Antibody Fv variants against UPF0751 protein DSY4013

The target was UPF0751 protein DSY4013 from Desulfitobacterium hafniense, with the sequence: MRIAIVGGQNHNQETYGKLLGKTGRVEIHFYDGIPKKHNKRNLEKLIKDVDLVIVILGACSHASMWDTKKAAKKCHKEVLFSRGIGISSIVKQIAGKLAYTA

Starting heavy chain (HC) and light chain (LC), each numbered sequentially: VH: QVQLVESGGGVVRPGRSLRLSCAASGFTFSDSDVNWVRQAPGKGLEWVAYIDDDGDNKYYRDSVKGRFTISRDDSKNTLYLQMNSLRTEDTAVYYCARERSFDDDDSDDPDDRAVWGLGTTVTVSS VL: DIVMTQSPLSLSVTPGEPASISCRSSQSLLDSDGKYYLDWYLQKPGHSPQLLIYLASNRDSGVPDRFSGSGSGTEYTLKISRVEAEDVGVYYCMQDLYAEMTFGQGTKLEIK

In silico complex, binder last:
């Protein structure tokens, strides 16, 4: 399962791997929540290639959240919103989604 | 032929307005992010304004915010710059520029390259 | 604003000799896609600017292979392996990471 985390930090990859290790194969792709010039194009490219999008509301600008929602809608991908920025909260949402699709 | 042609430049007094146009041909204008960039006589390049492909995102350099408005009309393949309250510091050659596409497997495609117009001259003087 | 600082601001080169231009940004130009959003432009006398290098190291279509770009983070270099007469002009680096793009001061290249 390929997952995009918008508002996440790439250096957390190992921690996600440890917390999700028993739940199956998960590939996580991080995208920052900073409003940048090429976000629309880059989010569309990223989201096209993933199964699930998670937006971290506390770490994502309003503009980046809207760009993410528009790209996900265009690519027909599911978006989950996390109010918490903690890795364990996000991992619980991922694990719940994996259990539901099994 | 891929082309950008600016027009609407001229000589005006401070406080007046001008509208620049940039006519695009030979490519899908509605898919392009476009900019206005200016160059004062004997000076370097200075970015002025940006508009993305669907017009949702517009950005301006601080010195022109509130005075200049970038817009596009995709049915006419035309980019505009409305310049109000012109100052002598706005004197420059104004270029319109299409940004290069970075992200497709045909990175060597000539149709993905950046395109600049020849510029139109704006002179603001007493 | 990201400040772009070029060095040198003027360069006089004998034809056939190499040239090197440096560009430093006030902050990293790395984006989440793993790419460095630094472009190089040449403005020949009497002409509009032309893109030479995009994403720090990629040549634009039609740019001769004697031009090469390198660098990462905050430090970037444009190299010309053998300067030719048609290379005369002003070279600009530019950050393309934020919509509020900023250019370096320019480096004027002349032939001795």
């Amino acid at each position: 399962m390929r997952i995009a985390i918008v508002g996440g930090q790439n250096h957390n990859q190992e921690t996600y791997g440890k917390l999700l290790g028993k739940t199956g194969r998960v590939e996580i792709h991080f995208y920052d929540g900073i409003p940048k010039k090429h976000n629309k194009r880059n989010l569309e490219k990223l989201i096209k290639d993933v199964d699930l999008v998670i937006v971290i509301l506390g770490a994502c600008s309003h503009a980046s959240m809207w760009d993410t929602k528009k790209a996900a809608k265009k690519c027909h991908k599911e978006v989950l919103f996390s109010r918490g920025i903690g890795i364990s909260s996000i991992v619980k949402q991922i694990a719940g989604k994996l259990a539901y699709t099994a | 032929q891929v082309q950008l042609v600016e027009s609407g430049g001229g000589v005006v007094r401070p406080g007046r307005s001008l509208r620049l146009s940039c006519a695009a041909s030979g490519f899908t204008f509605s898919d392009s992010d476009v900019n206005w960039v200016r160059q004062a006589p004997g000076k370097g390049l200075e970015w002025v304004a940006y508009i993305d492909d669907d017009g949702d995102n517009k950005y301006y350099r601080d010195s022109v915010k509130g005075r200049f408005t970038i817009s596009r009309d995709d049915s006419k393949n035309t980019l505009y710059l409305q310049m109000n309250s012109l100052r002598t510091e706005d004197t420059a050659v104004y270029y319109c520029a299409r940004e290069r596409s970075f992200d497709d497997d045909d990175s060597d495609d000539p149709d993905d390259r950046a395109v600049w117009g020849l510029g139109t001259t704006v002179t603001v003087s007493s | 604003d990201i400040v772009m600082t070029q060095s040198p601001l003027s360069l006089s080169v004998t034809p056939g000799e190499p040239a090197s231009i440096s560009c430093r940004s006030s902050q990293s130009l790395l984006d989440s896609d793993g790419k460095y959003y630094l472009d190089w432009y040449l403005q020949k006398p009497g002409h509009s600017p032309q893109l030479l290098i995009y994403l720090a190291s990629n040549r634009d279509s039609g740019v001769p292979d004697r031009f090469s770009g390198s660098g990462s983070g905050t430090e970037y270099t444009l190299k010309i392996s053998r300067v030719e007469a048609e290379d005369v002009g002003v070279y600009y680096c530019m950050q393309d990471l934020y919509a509020e793009m900023t250019f370096g001061q320019g480096t004027k290249l002349e032939i001795k």

All structures and binding changes described here were computational predictions, not experimental observations.

For HC D52E with HC D53Q, the predicted binding outcome relative to the starting design was a loss. Both CDR-H2 aspartates had formed salt bridges with target K40. The longer HC E52 kept its bridge but lay near the like-charged target D67, while the neutral HC Q53 made no lasting contact. Either mutation could have been responsible, and the starting sequence remained the working design.

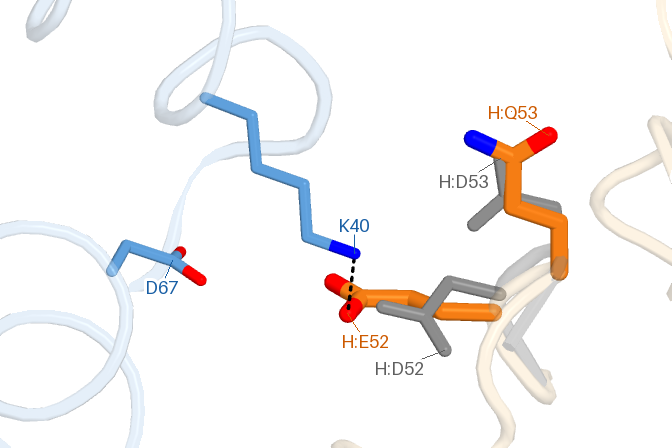
HC D52E and D53Q near target K40 and D67, with the old binder laid onto the new pose (old side chains gray, new ones orange, target residues blue). Here and below, any dashes link polar atoms that lie close in one sampled model; the description keeps to bonds found in a majority of the models.

Variant LC D96L led to a loss in predicted affinity. The CDR-L3 aspartate had rested against target K37 and H38, forming a salt bridge with the lysine and hydrogen bonds with the histidine. Leucine retained only the packing and backbone hydrogen bond to target H38, suggesting that a nonpolar side chain could not stand in for the carboxylate.

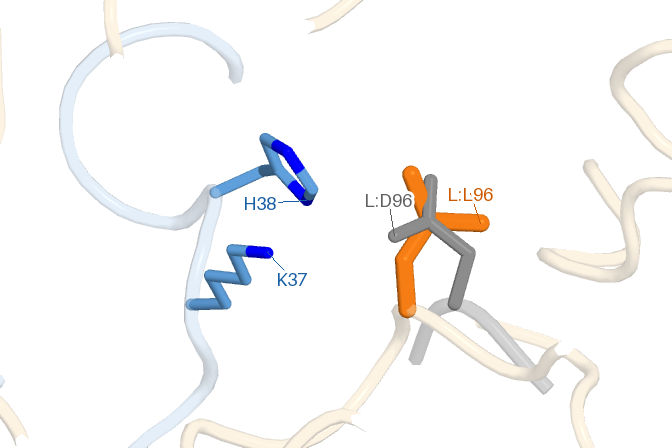
LC D96L with target K37 and H38.

The variant combining HC D52E and LC D96I, modelled against the target, showed a loss in affinity. HC E52 again approached target D67, and LC I96 touched target K37 without pairing with its charge or bonding to target H38. The pose shifted, and HC D53 lost its bridge to target K40. The effects of the two mutations could not be separated.

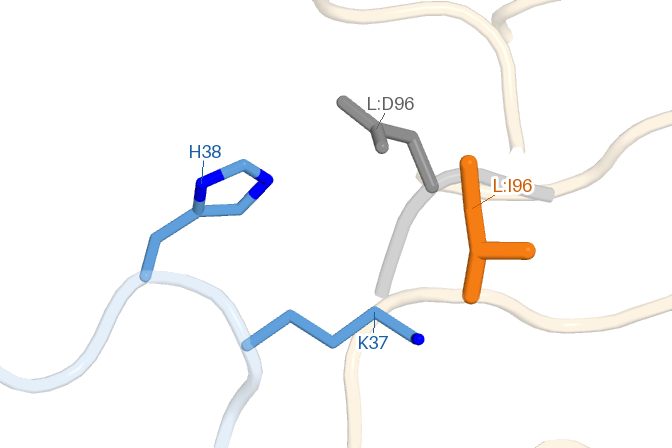
LC D96I with target K37 and H38.

Upon LC Y98R, the complex was predicted to form less readily. The CDR-L3 tyrosine had lain against target K36, whereas arginine hydrogen-bonded to the backbone of target P35. An aromatic ring can cover the hydrocarbon stem of a lysine, which probably suited this basic loop better than another positive charge did.

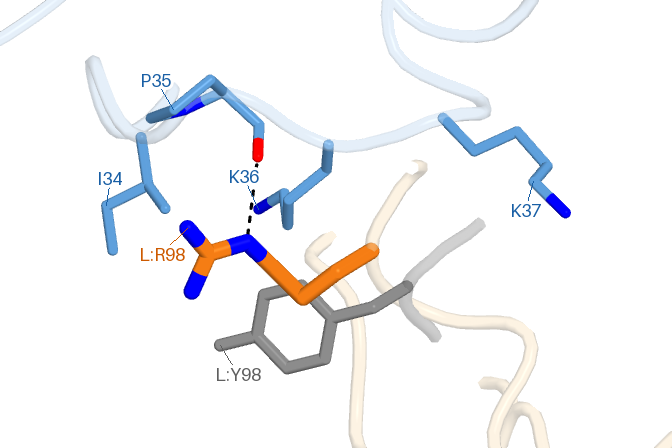
LC Y98R with target I34, P35, K36 and K37.

There was reason to expect that HC N57D would weaken binding. The CDR-H2 asparagine had only grazed target K40, and aspartate placed a negative charge near target D67. Repulsion was a plausible cause, since this part of the otherwise basic site carried an acid of its own.

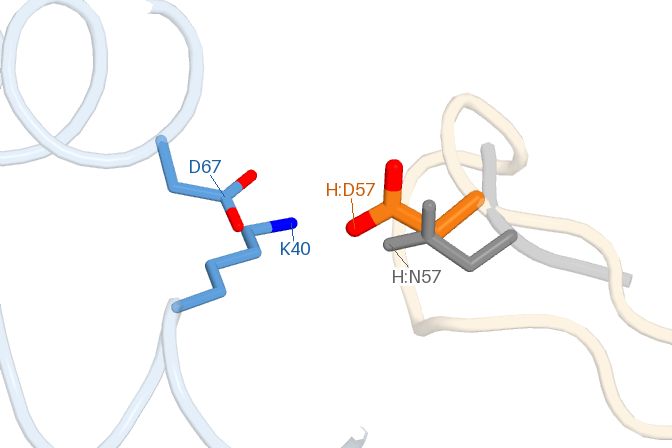
HC N57D with target K40 and D67.

Judged against the working design, HC D54E probably diminished predicted binding. The longer CDR-H2 side chain preserved the salt bridge to target K40, packed against that residue and also reached target K70. These apparently favorable contacts did not explain the result.

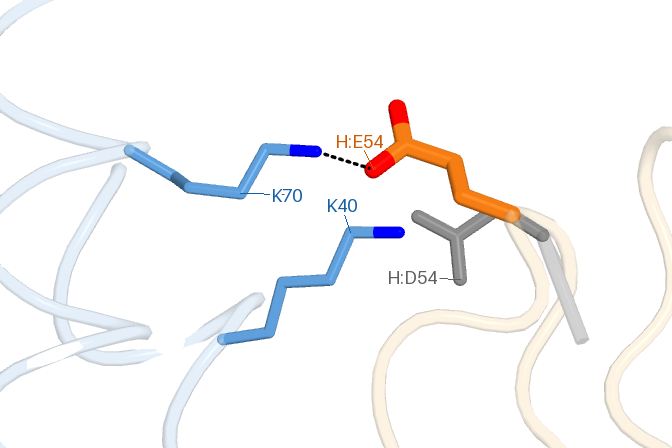
HC D54E with target K40 and K70.

For HC E99H with LC L30Q, the predicted outcome was a large loss of binding. HC E99 in CDR-H3 had formed a salt bridge with target K37, whereas LC L30 in CDR-L1 had made no persistent contact. The variant could not be placed reliably on the target. Removal of the acid was the likelier cause, although neither mutation was tested alone.

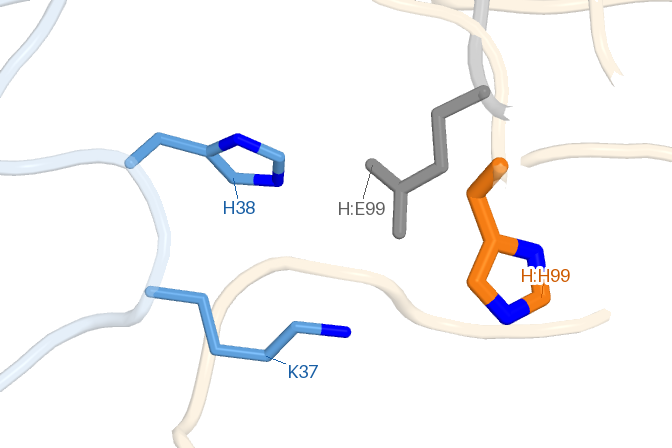
HC E99H with target K37 and H38.

Variant HC F102Y gave a slight gain in predicted affinity. The CDR-H3 phenylalanine had leaned on target R41, but tyrosine lay against target H38. Target R41 formed salt bridges with HC D33 and HC D53 and lost its hydrogen bond to LC Y37. The change of ring partner may have freed the arginine to pair with acids. This variant became the working design.

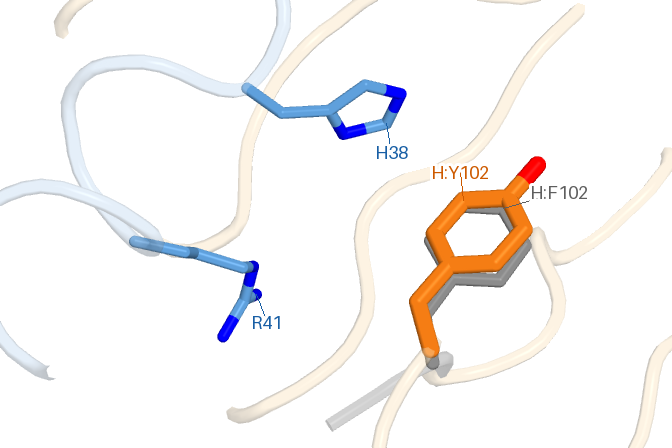
HC F102Y with target H38 and R41.

Variant HC E99D, modelled against the target, showed essentially no change in affinity. The shorter acid maintained the salt bridge to target K37, suggesting that charge mattered more here than reach. The working design was left unchanged.

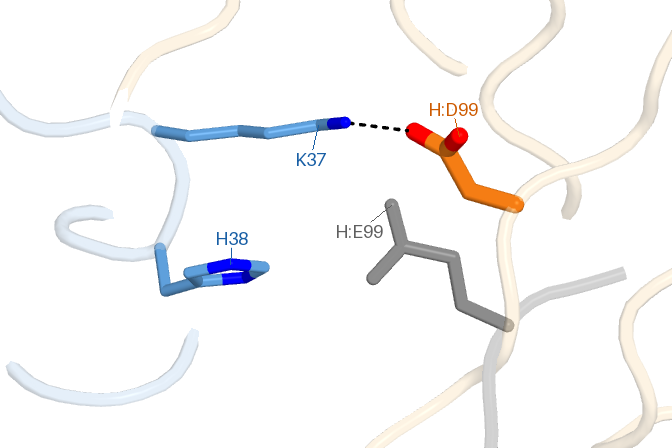
HC E99D with target K37 and H38.

Upon HC D52W, the complex was predicted to form far less readily. The mutation replaced a salt-bridge partner of target K40 with a bulky neutral ring, and no dependable binding geometry emerged. Both lost charge and crowding were possible causes.

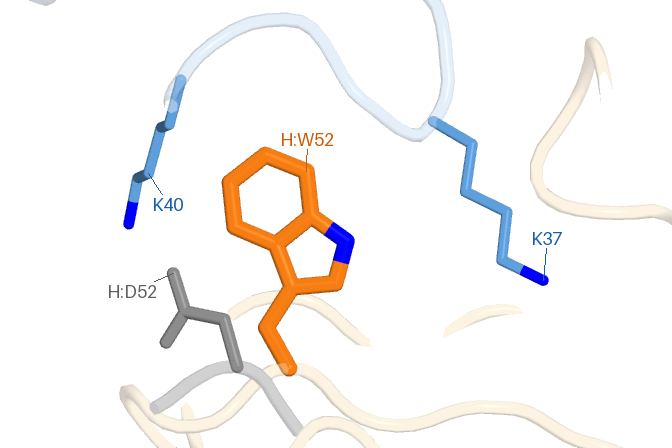
HC D52W with target K37 and K40.

HC S32D together with HC N57Y was expected to weaken binding. In CDR-H1, HC S32 had brushed target R41, and aspartate found no steady partner. HC Y57 replaced a marginal contact to target K40 with packing and hydrogen bonds at target A63 and D67. Meanwhile, target R41 exchanged its bridges to HC D33 and HC D53 for pairing with HC D103. That rearrangement may have offset the tyrosine's contacts, but the loss could not be assigned to either mutation.

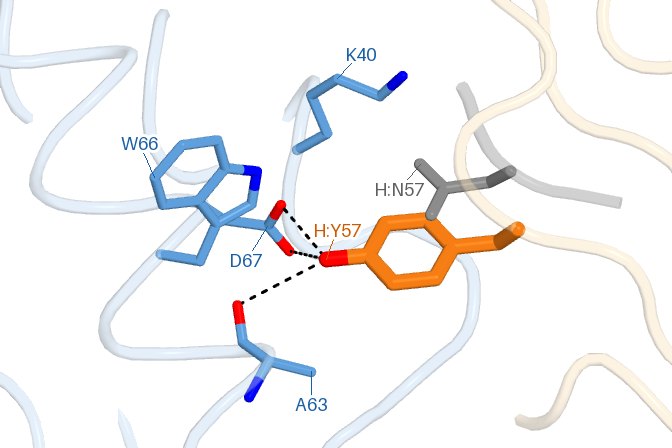
HC N57Y with target K40, A63, W66 and D67.

Compared with the working design, HC N57H with HC E99D conferred improved predicted binding. Where asparagine had scarcely reached target K40, histidine packed against it and hydrogen-bonded to target D67. HC D99 kept the bridge to target K37. Because HC E99D alone had been neutral, the gain pointed to the histidine, by itself or in concert with the shorter acid. Its compact polar ring plausibly suited a position between a lysine and an aspartate. Both mutations were carried forward.

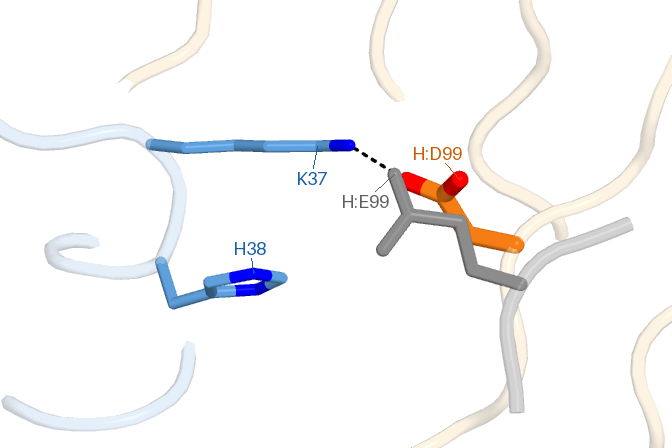
HC E99D in the paired variant, with target K37 and H38.

For the reversion HC H57N combined with LC Y98R, the predicted binding outcome was a loss. Asparagine gave up the packing on target K40 and the hydrogen bond to target D67. Arginine only skimmed target P35, K36 and K37, where tyrosine had lain against target K36. Both changes could have contributed.

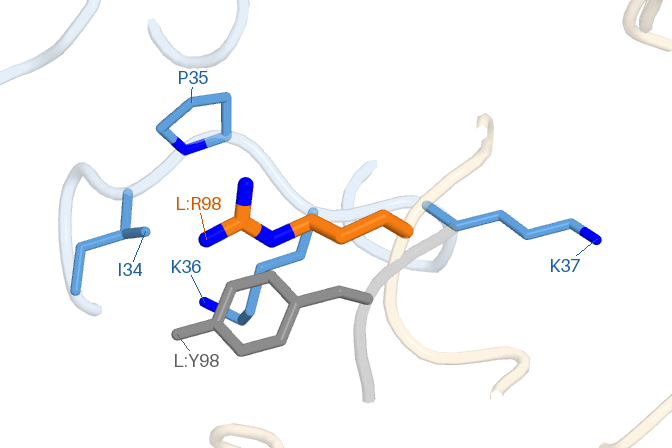
LC Y98R in the paired variant, with target I34, P35, K36 and K37.

Variant LC Y98R, now with HC H57 retained, gave a probable loss in predicted affinity. Ring packing on target K36 again yielded to glancing contacts along the loop, and HC D33 and HC D53 lost their bridges to target R41. Although less certain, the result agreed with the earlier preference for tyrosine.

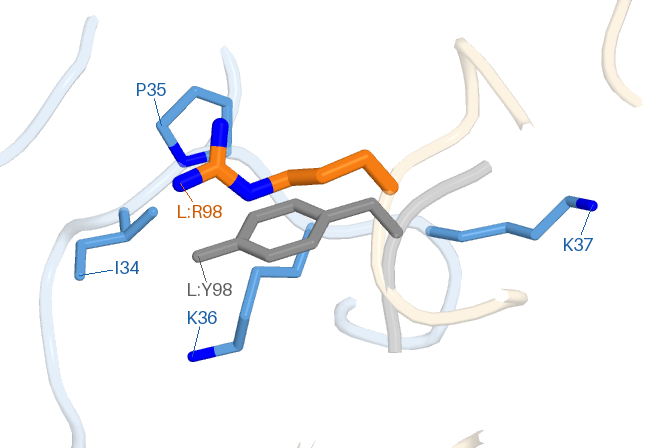
LC Y98R beside target I34, P35, K36 and K37.

Variant LC M101K, modelled against the target, showed a gain in affinity. The CDR-L3 methionine had hardly touched target K37, and lysine put a like charge near it, so the local contact did not explain the gain. Elsewhere, HC D56 gained packing and a hydrogen bond with target W66, and HC H57 settled against target A63, while some HC contacts to target K37 and R41 disappeared. The benefit may therefore have been indirect. The mutation entered the working design.

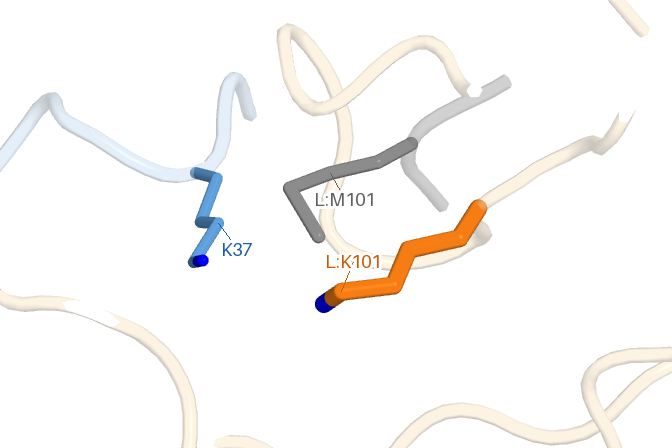
LC M101K with target K37.

Upon HC D52Q, the complex was predicted to form much less readily. The salt bridge to target K40 gave way to faint contact with target K37 and K40, and the nearby CDR-H2 contacts to target W66 and A63 were lost. Since glutamine is much smaller than tryptophan, the missing charge seemed a better common explanation than bulk. Glutamate had kept the charge but appeared only in unfavorable pairs, leaving open whether length also mattered.

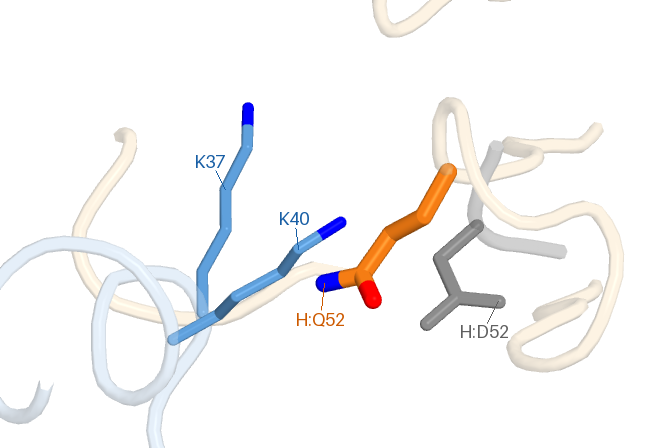
HC D52Q with target K37 and K40.

There was reason to expect that LC Y37P would make binding weaker. The CDR-L1 tyrosine had packed against target H38 and hydrogen-bonded to target R41. Proline kept the packing but lacked the hydroxyl for that bond, and LC D31 lost its hydrogen bond to target N42. Proline's restricted backbone may also have altered the loop. The mutation was not retained.

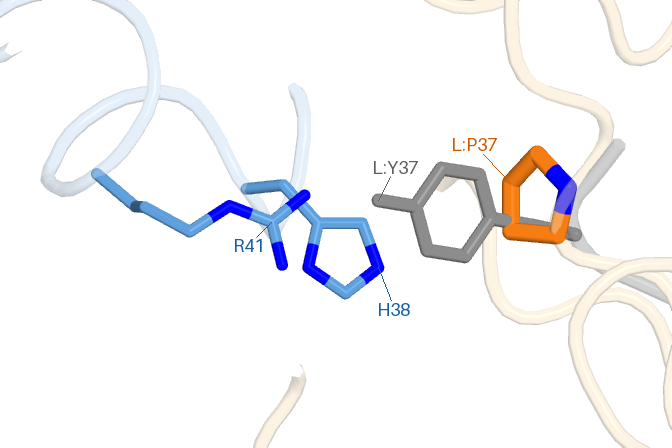
LC Y37P with target H38 and R41.

The best design overall carried HC N57H, HC E99D, HC F102Y and LC M101K. It was predicted to bind far better than the starting design, with moderate confidence in the modelled interface.

Final sequence: VH: QVQLVESGGGVVRPGRSLRLSCAASGFTFSDSDVNWVRQAPGKGLEWVAYIDDDGDHKYYRDSVKGRFTISRDDSKNTLYLQMNSLRTEDTAVYYCARDRSYDDDDSDDPDDRAVWGLGTTVTVSS VL: DIVMTQSPLSLSVTPGEPASISCRSSQSLLDSDGKYYLDWYLQKPGHSPQLLIYLASNRDSGVPDRFSGSGSGTEYTLKISRVEAEDVGVYYCMQDLYAEKTFGQGTKLEIK

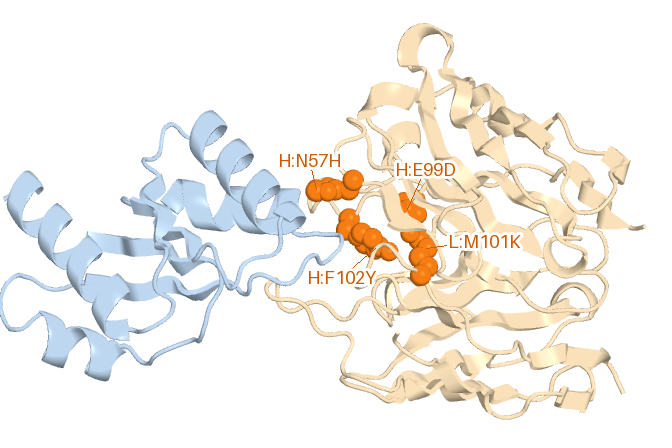
The final complex, with the target pale blue, the binder pale orange and side chains that differ from the start as orange spheres.

Overall, the predictions favored a binder that met the target's lysines with acids. HC D52, D53 and D54 gathered around target K40, HC D54 and D56 reached target K70, and LC D31 paired with target K36. Target K37 was held by LC D96 and by either aspartate or glutamate at HC 99. Single mutations supported aspartate most clearly at HC 52 and LC 96. Around these charges, the predictions favored polar rings: tyrosine at LC 98 against target K36, tyrosine at LC 37 against target H38 and R41, histidine at HC 57 beside target D67 and, by a slight margin, tyrosine at HC 102 against target H38. Lysine was preferred to methionine at LC 101 for reasons that remained unclear.

The changes to avoid, by the same predictions, were neutral replacements for the acids facing target K37 and K40, an acid at HC 57 next to target D67, arginine at LC 98 and proline at LC 37. Lengthening the CDR-H2 aspartates showed no benefit in the variants tested, even when it added contacts.